# Mutating a minibinder against flavin reductase

The starting design is a helical minibinder of 66 residues, set against flavin reductase from Sphingomonadales.

Target sequence: MAESPDLTADPADVSVGFRGAMRRLASGVAIVVARGDDAPVGMAATSITSLTMDPPAVLVCVNQSAGIHPSLSPGCPISVNILSRHQREVSAAFGGAVARERRFEVGQWAVDQHDLPMLDDAQANLACTIDSMTPFGTHSIVVARVEAVRLSESVEPLIYQDGAYL

Starting binder: RITLNNFDDFLIFRDVDITAEEYERLREVFQEGGADAVLEFLREEGDEELYENFLSWLEDFEEFNR

In silico complex, binder last:
Amino acid sequence: MAESPDLTADPADVSVGFRGAMRRLASGVAIVVARGDDAPVGMAATSITSLTMDPPAVLVCVNQSAGIHPSLSPGCPISVNILSRHQREVSAAFGGAVARERRFEVGQWAVDQHDLPMLDDAQANLACTIDSMTPFGTHSIVVARVEAVRLSESVEPLIYQDGAYL
Amino acid sequence: RITLNNFDDFLIFRDVDITAEEYERLREVFQEGGADAVLEFLREEGDEELYENFLSWLEDFEEFNR
Repeated sequence: MAESPDLTADPADVSVGFRGAMRRLASGVAIVVARGDDAPVGMAATSITSLTMDPPAVLVCVNQSAGIHPSLSPGCPISVNILSRHQREVSAAFGGAVARERRFEVGQWAVDQHDLPMLDDAQANLACTIDSMTPFGTHSIVVARVEAVRLSESVEPLIYQDGAYL
Repeated sequence: RITLNNFDDFLIFRDVDITAEEYERLREVFQEGGADAVLEFLREEGDEELYENFLSWLEDFEEFNR
């Protein structure tokens, strides 16, 4: 066995180590959709997490510089669309590979009860309402209550790890 | 072709891999010299992981905007 790994508290070394640690963590990919001024806006995110079952709620961390961020506030509806393995193209589009005004042309989108786009063939769609937002550093912690759920029949999610899709 | 909005969204998707200072610096590099300048900057800094991510993203961009 190798010698015990050293934990580091040096801020520069922690920053580098933290990047490496988070790149090792495999995550699903979701498209978060909100109502913009004239049209829906969306964001690809790997930070979606189940917060609690009581009530059913999710958490997503949103960079304050993200184009969707001005459209988010408590009480606003959002949809969360967990991507299927075959939907890498949708992730790429919302991750910047397509112009913002054309992103909803990638994939098939229907509207939900809040008149928000919901992605067809996604692993899951969550219709949510933002409960709270808390700034921290460069991000806002967005907590959203889940009001409706649609599930795919099969579990074949798109996975992102170490800068790549699996 | 590639706009600042495209590049910002590339950075946002990967923001757990970069600091706010790095984000602002990369944004400046892109504004001054576009994608080629970003590639050169990432090579010079030795950020091989972000360099490869950006190359992969450029391939997606080319494919989806031909």

Every structure and outcome here is a model's prediction, not an experimental result.

The binder sits mainly on its first and fourth helices. On the first, F13 rests against target A44, T46 and Y160, while D9 and D17 pair with target arginines. On the fourth, W57, F61 and F64 cover target residues between E89 and A97. Each step mutates the parent sequence, the best design so far.

## F13->M

Problem: Binder F13 lies against target A44, T46 and Y160. With F13->M, is the binder predicted to become less sticky?

Solution: Yes, less sticky. Methionine keeps A44 and Y160 but loses T46, although binder N53 gains contact with target G163. A flexible chain probably fills this site less well than a flat ring.

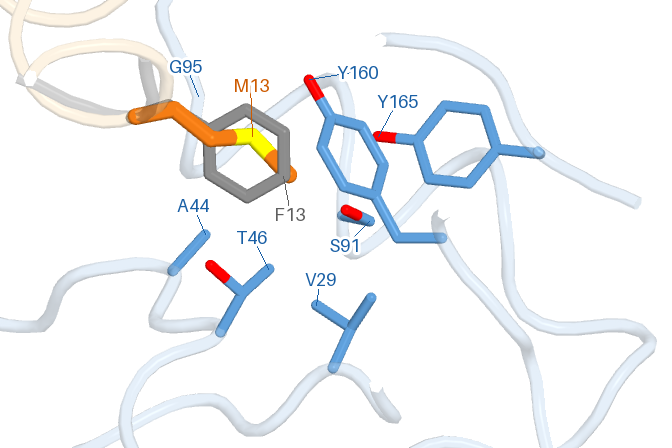
F13->M near target A44, T46 and Y160, with the old side chain gray, the new one orange and target residues blue. The close-ups each come from a single predicted structure, whose polar contacts are dashed; the text goes by what most predictions agree on, which may be fewer bonds.

## R14->S and V16->E

Problem: Binder R14 grazes target Y160, and V16 has no steady partner. Should R14->S with V16->E be expected to bind worse than the parent sequence?

Solution: Yes, far worse, and the model cannot place the binder reliably. The sparse original contacts do not explain this, and neither mutation is isolated.

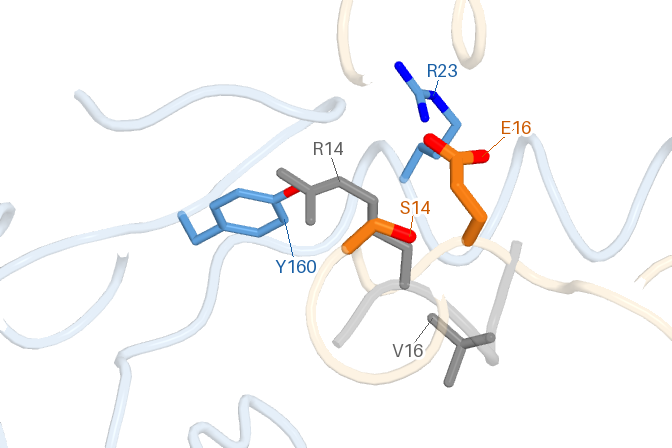
R14->S and V16->E, laid onto the parent's pose near target R23 and Y160.

## R14->W

Problem: Binder R14 only brushes target Y160. Is the R14->W variant predicted to bind more tightly than the parent sequence?

Solution: No, less tightly. Tryptophan also just brushes Y160, while binder D17 loses its salt bridge to target R23. The bulky ring may disturb its neighbors without adding useful contact.

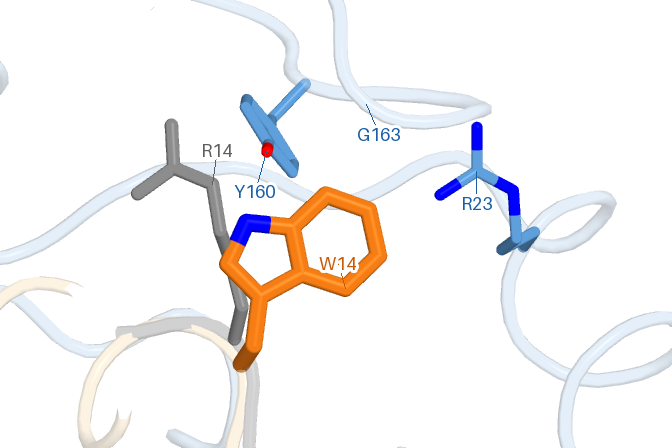
R14->W near target R23, Y160 and G163.

## F13->L

Problem: F13->L replaces the binder ring that meets target A44, T46 and Y160. Does predicted binding go up, go down or stay flat?

Solution: Down. Leucine reaches only A44, and binder I12 loses target S65. As with methionine, being hydrophobic seems insufficient without the ring's breadth.

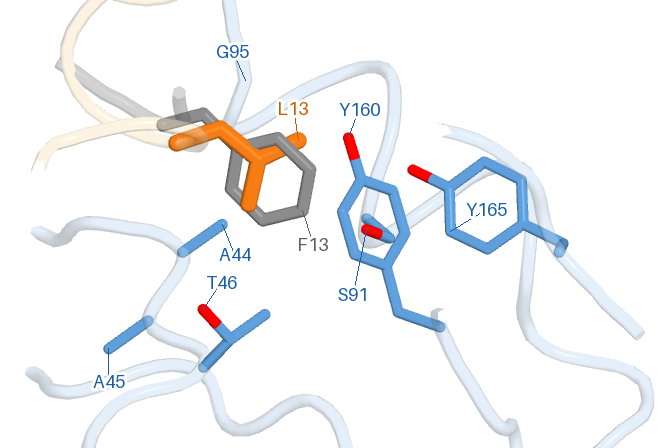
F13->L near target A44, T46 and Y160.

## E63->R

Problem: Binder E63, on the fourth helix, makes no lasting target contact. Determine whether predicted binding rises after E63->R.

Solution: Yes, it rises. Arginine forms a salt bridge with target E89, which apparently outweighs the nearby positive charge of target R88. E63->R joins the parent sequence.

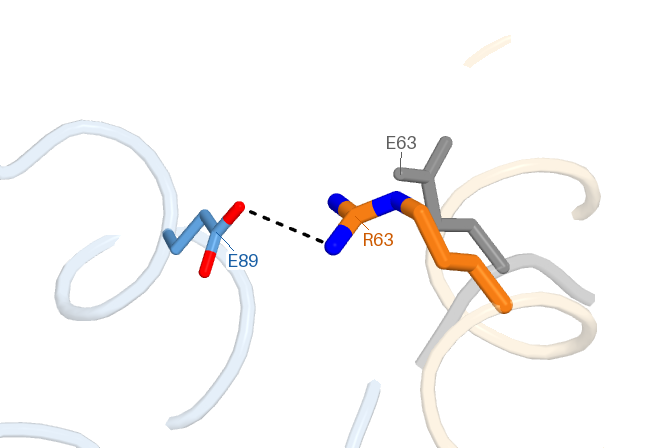
E63->R beside target E89.

## R63->Y

Problem: Binder R63 now pairs with target E89, close to R88. Is R63->Y predicted to be favorable for binding?

Solution: No, strongly unfavorable. Tyrosine makes only glancing contact with E89 and cannot form the salt bridge, suggesting that positive charge matters here.

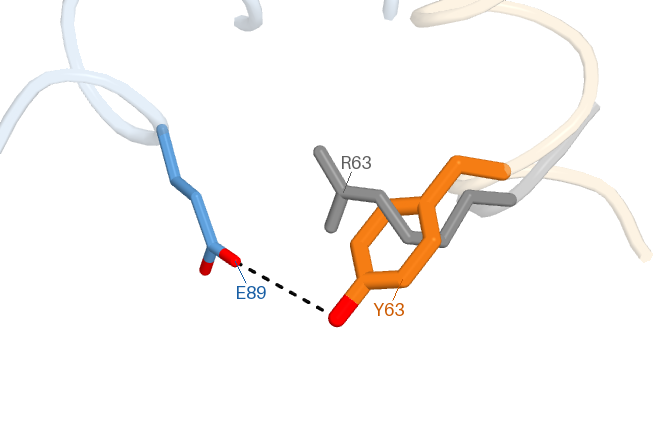
R63->Y beside target E89.

## D9->W and E49->D

Problem: Binder D9 forms salt bridges with target R100 and R103; binder E49 pairs with target R23, near D162. Do D9->W and E49->D make the binder less sticky in the prediction?

Solution: Yes, much less, with no dependable binding position. Removing the charge facing R100 and R103 is a plausible cause, but the shorter acid at 49 could contribute.

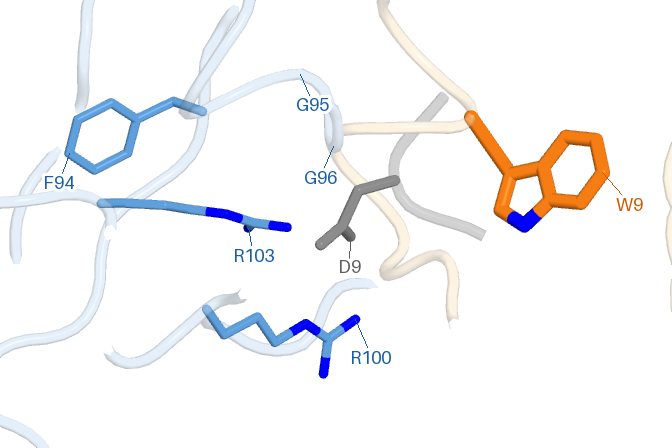
D9->W, laid onto the parent's pose near target R100 and R103.

## N6->M

Problem: Binder N6 hydrogen-bonds to the backbone of target G96. Should N6->M be expected to bind worse than the parent sequence?

Solution: No, it should bind better. Methionine settles against target V98 and A99. This nonpolar contact seems worth more than the hydrogen bond, even though binder F61 and N65 loosen from target A97. N6->M is kept.

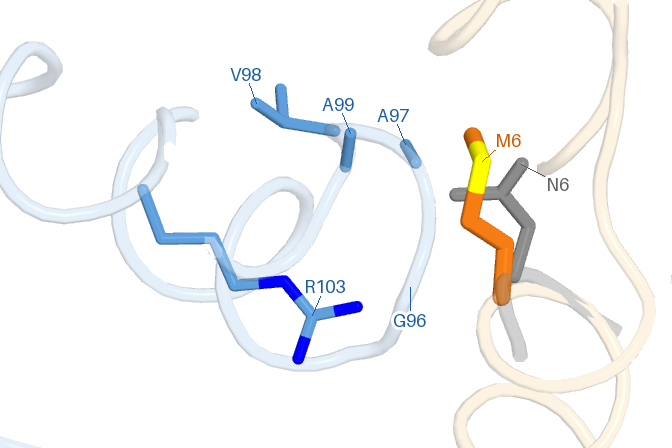
N6->M near target G96, V98 and A99.

## E22->D

Problem: Binder E22, on the second helix, has a salt bridge to target R19. Is E22->D predicted to bind more tightly?

Solution: No, about as tightly. The shorter acid loses steady contact, so that bridge probably contributes little. The parent sequence keeps E22.

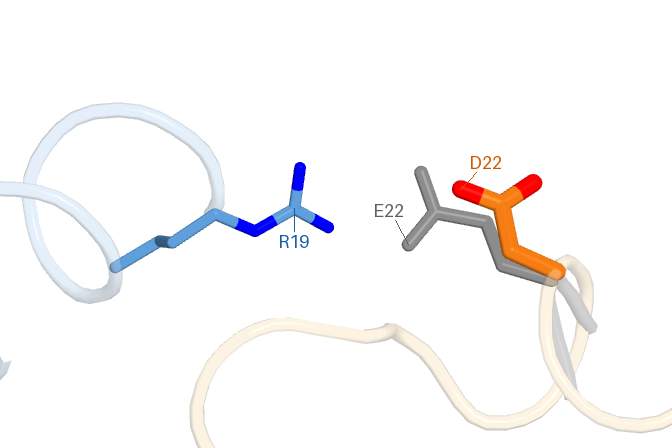
E22->D near target R19.

## F10->L, F61->Y and F64->H

Problem: Binder F10 makes a backbone hydrogen bond with target G95, F61 skims target A97, and F64 touches target E89, A93, A97, V98 and V106. With F10->L, F61->Y and F64->H, is predicted binding up, down or flat?

Solution: Far down. L10 and Y61 keep the old contacts. H64 hydrogen-bonds to E89 but loses A93 and A97, and binder N53 loses a hydrogen bond to target G163. Polar histidine may suit this largely nonpolar patch poorly, though no mutation can be singled out.

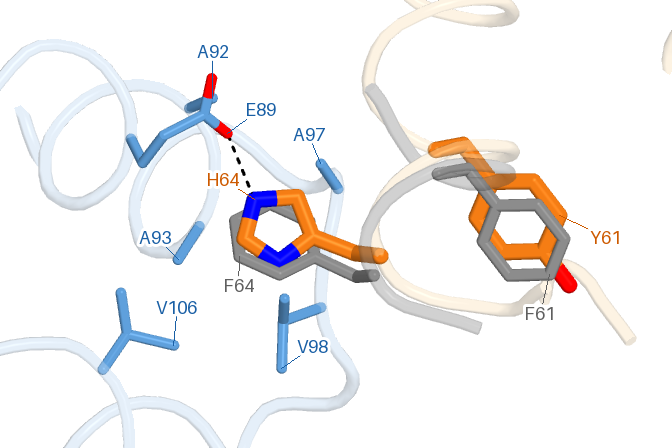
F64->H and F61->Y near target E89, A93, A97 and V98.

## D9->L, F10->L and D15->M

Problem: Binder D9 pairs with target R100 and R103, F10 bonds to target G95, and D15 hydrogen-bonds to target N63 and H139. Determine whether predicted binding rises after D9->L, F10->L and D15->M.

Solution: No, it falls sharply, and the binder's placement becomes uncertain. Nonpolar side chains cannot replace the aspartates' polar bonds, a likely cost, although F10->L may share the blame.

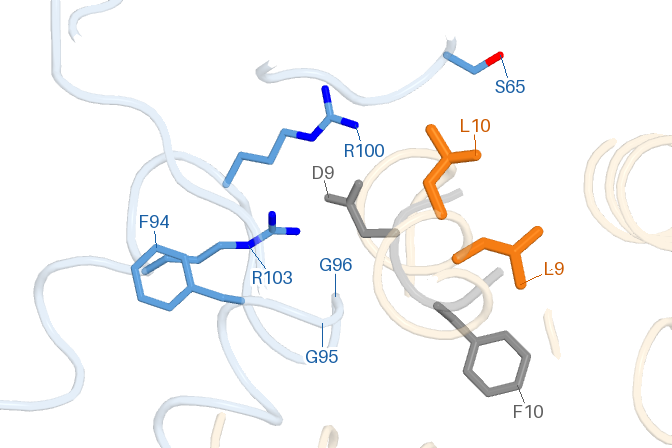
D9->L and F10->L, laid onto the parent's pose near target G95, R100 and R103.

## I12->L and E22->S

Problem: Binder I12 leans on target N63 and A66, and E22 pairs with target R19. Are I12->L and E22->S together predicted to be favorable?

Solution: They are neutral, and neither is kept. Leucine retains isoleucine's contacts. Serine lets go of R19, but binder D47 and E49 form salt bridges with it, perhaps compensating.

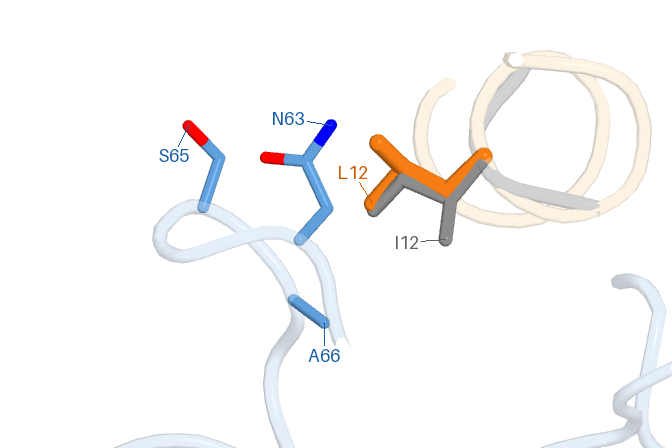
I12->L near target N63, S65 and A66.

## F10->Y

Problem: Binder F10 holds target G95 backbone to backbone. Is F10->Y expected to make the binder less sticky?

Solution: No, about equally sticky. The backbone bond survives and neighboring contacts shift, so the added hydroxyl seems tolerated. The parent sequence is unchanged.

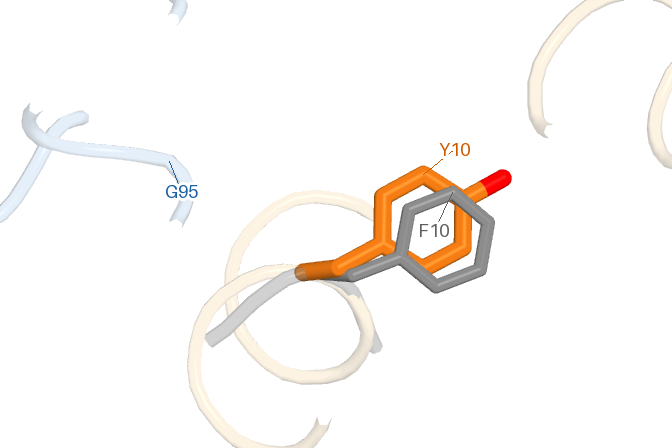
F10->Y beside target G95.

## F10->I

Problem: F10->I changes the same binder residue, whose backbone bonds to target G95. Should it be expected to bind worse than the parent sequence?

Solution: Yes, far worse, without a trustworthy modelled position. A backbone contact alone does not explain this. The ring, which tyrosine preserves, may support the binder's local shape in a way that branched isoleucine cannot.

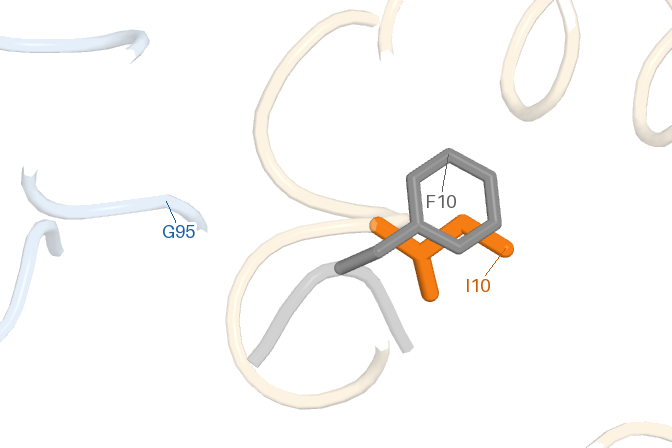
F10->I, laid onto the parent's pose beside target G95.

## N5->R, D17->E and E22->T

Problem: Binder N5 touches target R100, D17 contacts target R19 and pairs with target R23, and E22 pairs with R19. Do N5->R, D17->E and E22->T give tighter predicted binding?

Solution: No, much weaker, and how the binder sits is unclear. Arginine at 5 might repel R100, and earlier changes at 22 look harmless, but the cause is not isolated.

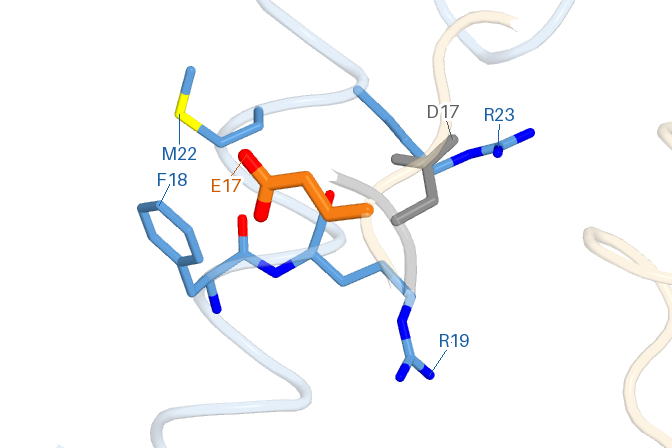
D17->E, laid onto the parent's pose near target R19 and R23.

## D17->Y, N53->T and F64->L

Problem: Binder D17 engages target R19 and R23, N53 bonds to the backbone of target G163, and F64 covers target E89, A93, A97, V98 and V106. After D17->Y, N53->T and F64->L, is predicted binding up, down or flat?

Solution: Up. Y17 trades the R23 salt bridge for close contact with target M22 and R23, T53 keeps the G163 bond, and L64 meets target E89, A92 and V98. Binder F13 also reaches target A45, and R14 hydrogen-bonds to target Y160. A snugger overall fit may be responsible. All three mutations are carried forward and share the credit.

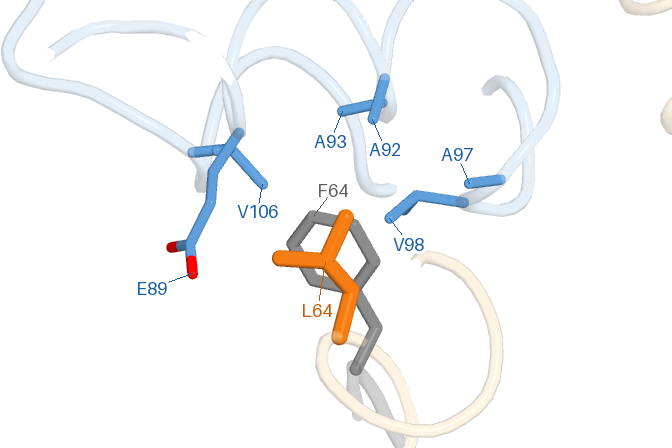
F64->L near target E89, A92 and V98.

## R14->N and E49->A

Problem: Binder R14 now hydrogen-bonds to target Y160, while E49 pairs with target R23 but lies near acidic D162. Determine whether predicted binding rises after R14->N and E49->A.

Solution: Yes, it rises. Asparagine keeps the Y160 bond, and alanine scarcely reaches R23. Removing like charges near target R23 and D162 may outweigh the lost salt bridge, though the two effects cannot be separated. Both mutations enter the parent sequence.

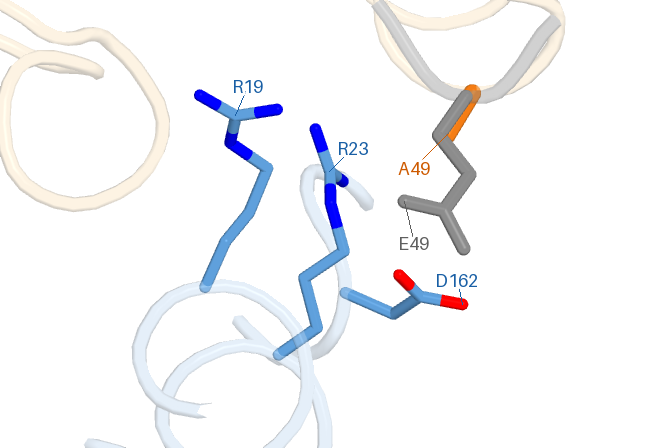
E49->A near target R19, R23 and D162.

## D9->Y, F13->W and Y17->E

Problem: Binder D9 pairs with target R100 and R103, F13 sits among target V29, A44, A45, T46 and Y160, and Y17 meets target R19, M22, R23 and G163. Are D9->Y, F13->W and Y17->E predicted to be favorable?

Solution: No, highly unfavorable. Y9 bonds to the backbone of target G67 but forfeits the salt bridges. W13 keeps the ring's contacts and hydrogen-bonds to Y160, which binder N14 releases. E17 pairs with R23 but loses M22 and G163. The new bonds apparently cannot repay these combined losses.

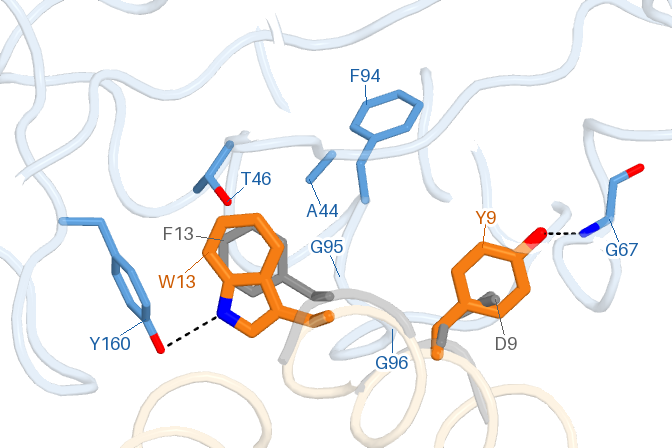
F13->W and D9->Y near target A44, T46, G67 and Y160.

## F13->Y, Y17->W and L64->E

Problem: Binder F13 occupies the site around target A44 and Y160, Y17 touches target M22 and bonds to G163, and L64 meets target E89, A92 and V98. Are F13->Y, Y17->W and L64->E predicted to make the binder less sticky?

Solution: Yes, far less. Y13 gains hydrogen bonds to target S91 and Y165, but W17 loses M22 and the G163 bond. E64 puts an acid beside E89, and binder R63 loses its salt bridge there. Charge repulsion is plausible, although any of the mutations could contribute.

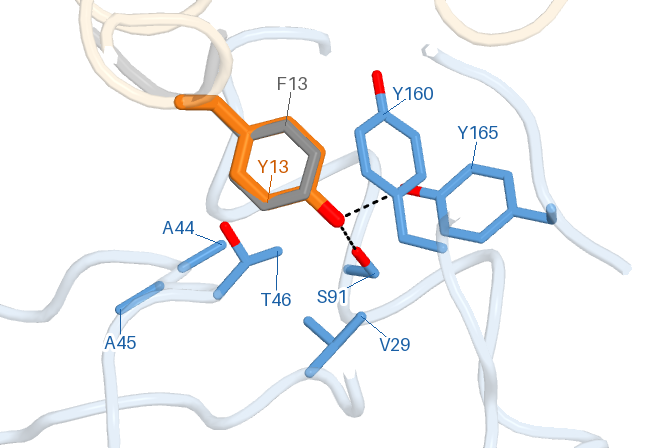
F13->Y near target S91, Y160 and Y165.

## What this target wants

The best design carries N6->M, R14->N, D17->Y, E49->A, N53->T, E63->R and F64->L. It is predicted to bind far better than the starting design, with a confidently modelled interface.

Final binder: RITLNMFDDFLIFNDVYITAEEYERLREVFQEGGADAVLEFLREEGDEALYETFLSWLEDFERLNR

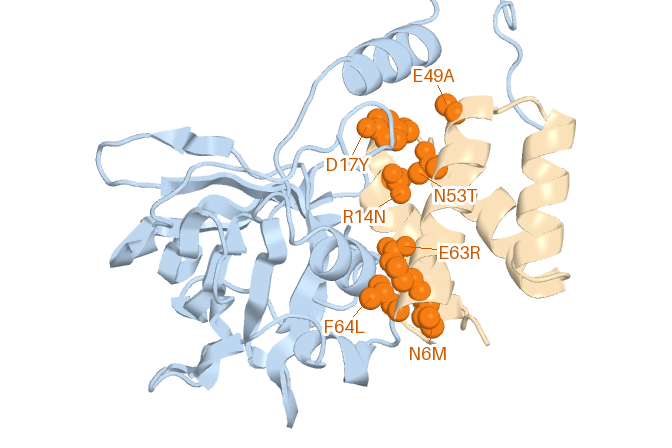
The final complex, with the target pale blue, the binder pale orange and side chains differing from the start shown as orange spheres.

On the binder's first helix, the predictions favor phenylalanine at 13 against target A44, T46 and Y160, an aromatic ring at 10, and methionine at 6 against target V98 and A99. Aspartate at 9 faces target R100 and R103, and every variant replacing it fares badly, though always alongside other mutations. D15 supplies hydrogen bonds to target N63 and H139.

On the fourth helix, they favor arginine at 63 opposite target E89, with W57 and D60 present throughout but never varied. Y17, T53 and L64 are favored as a group, as are N14 and A49. Position 22 appears forgiving.

The predictions argue against methionine or leucine at 13, isoleucine at 10, tryptophan at 14 and tyrosine at 63, and less directly against polar residues at 64. Extra hydrogen bonds or salt bridges do not by themselves ensure better predicted binding.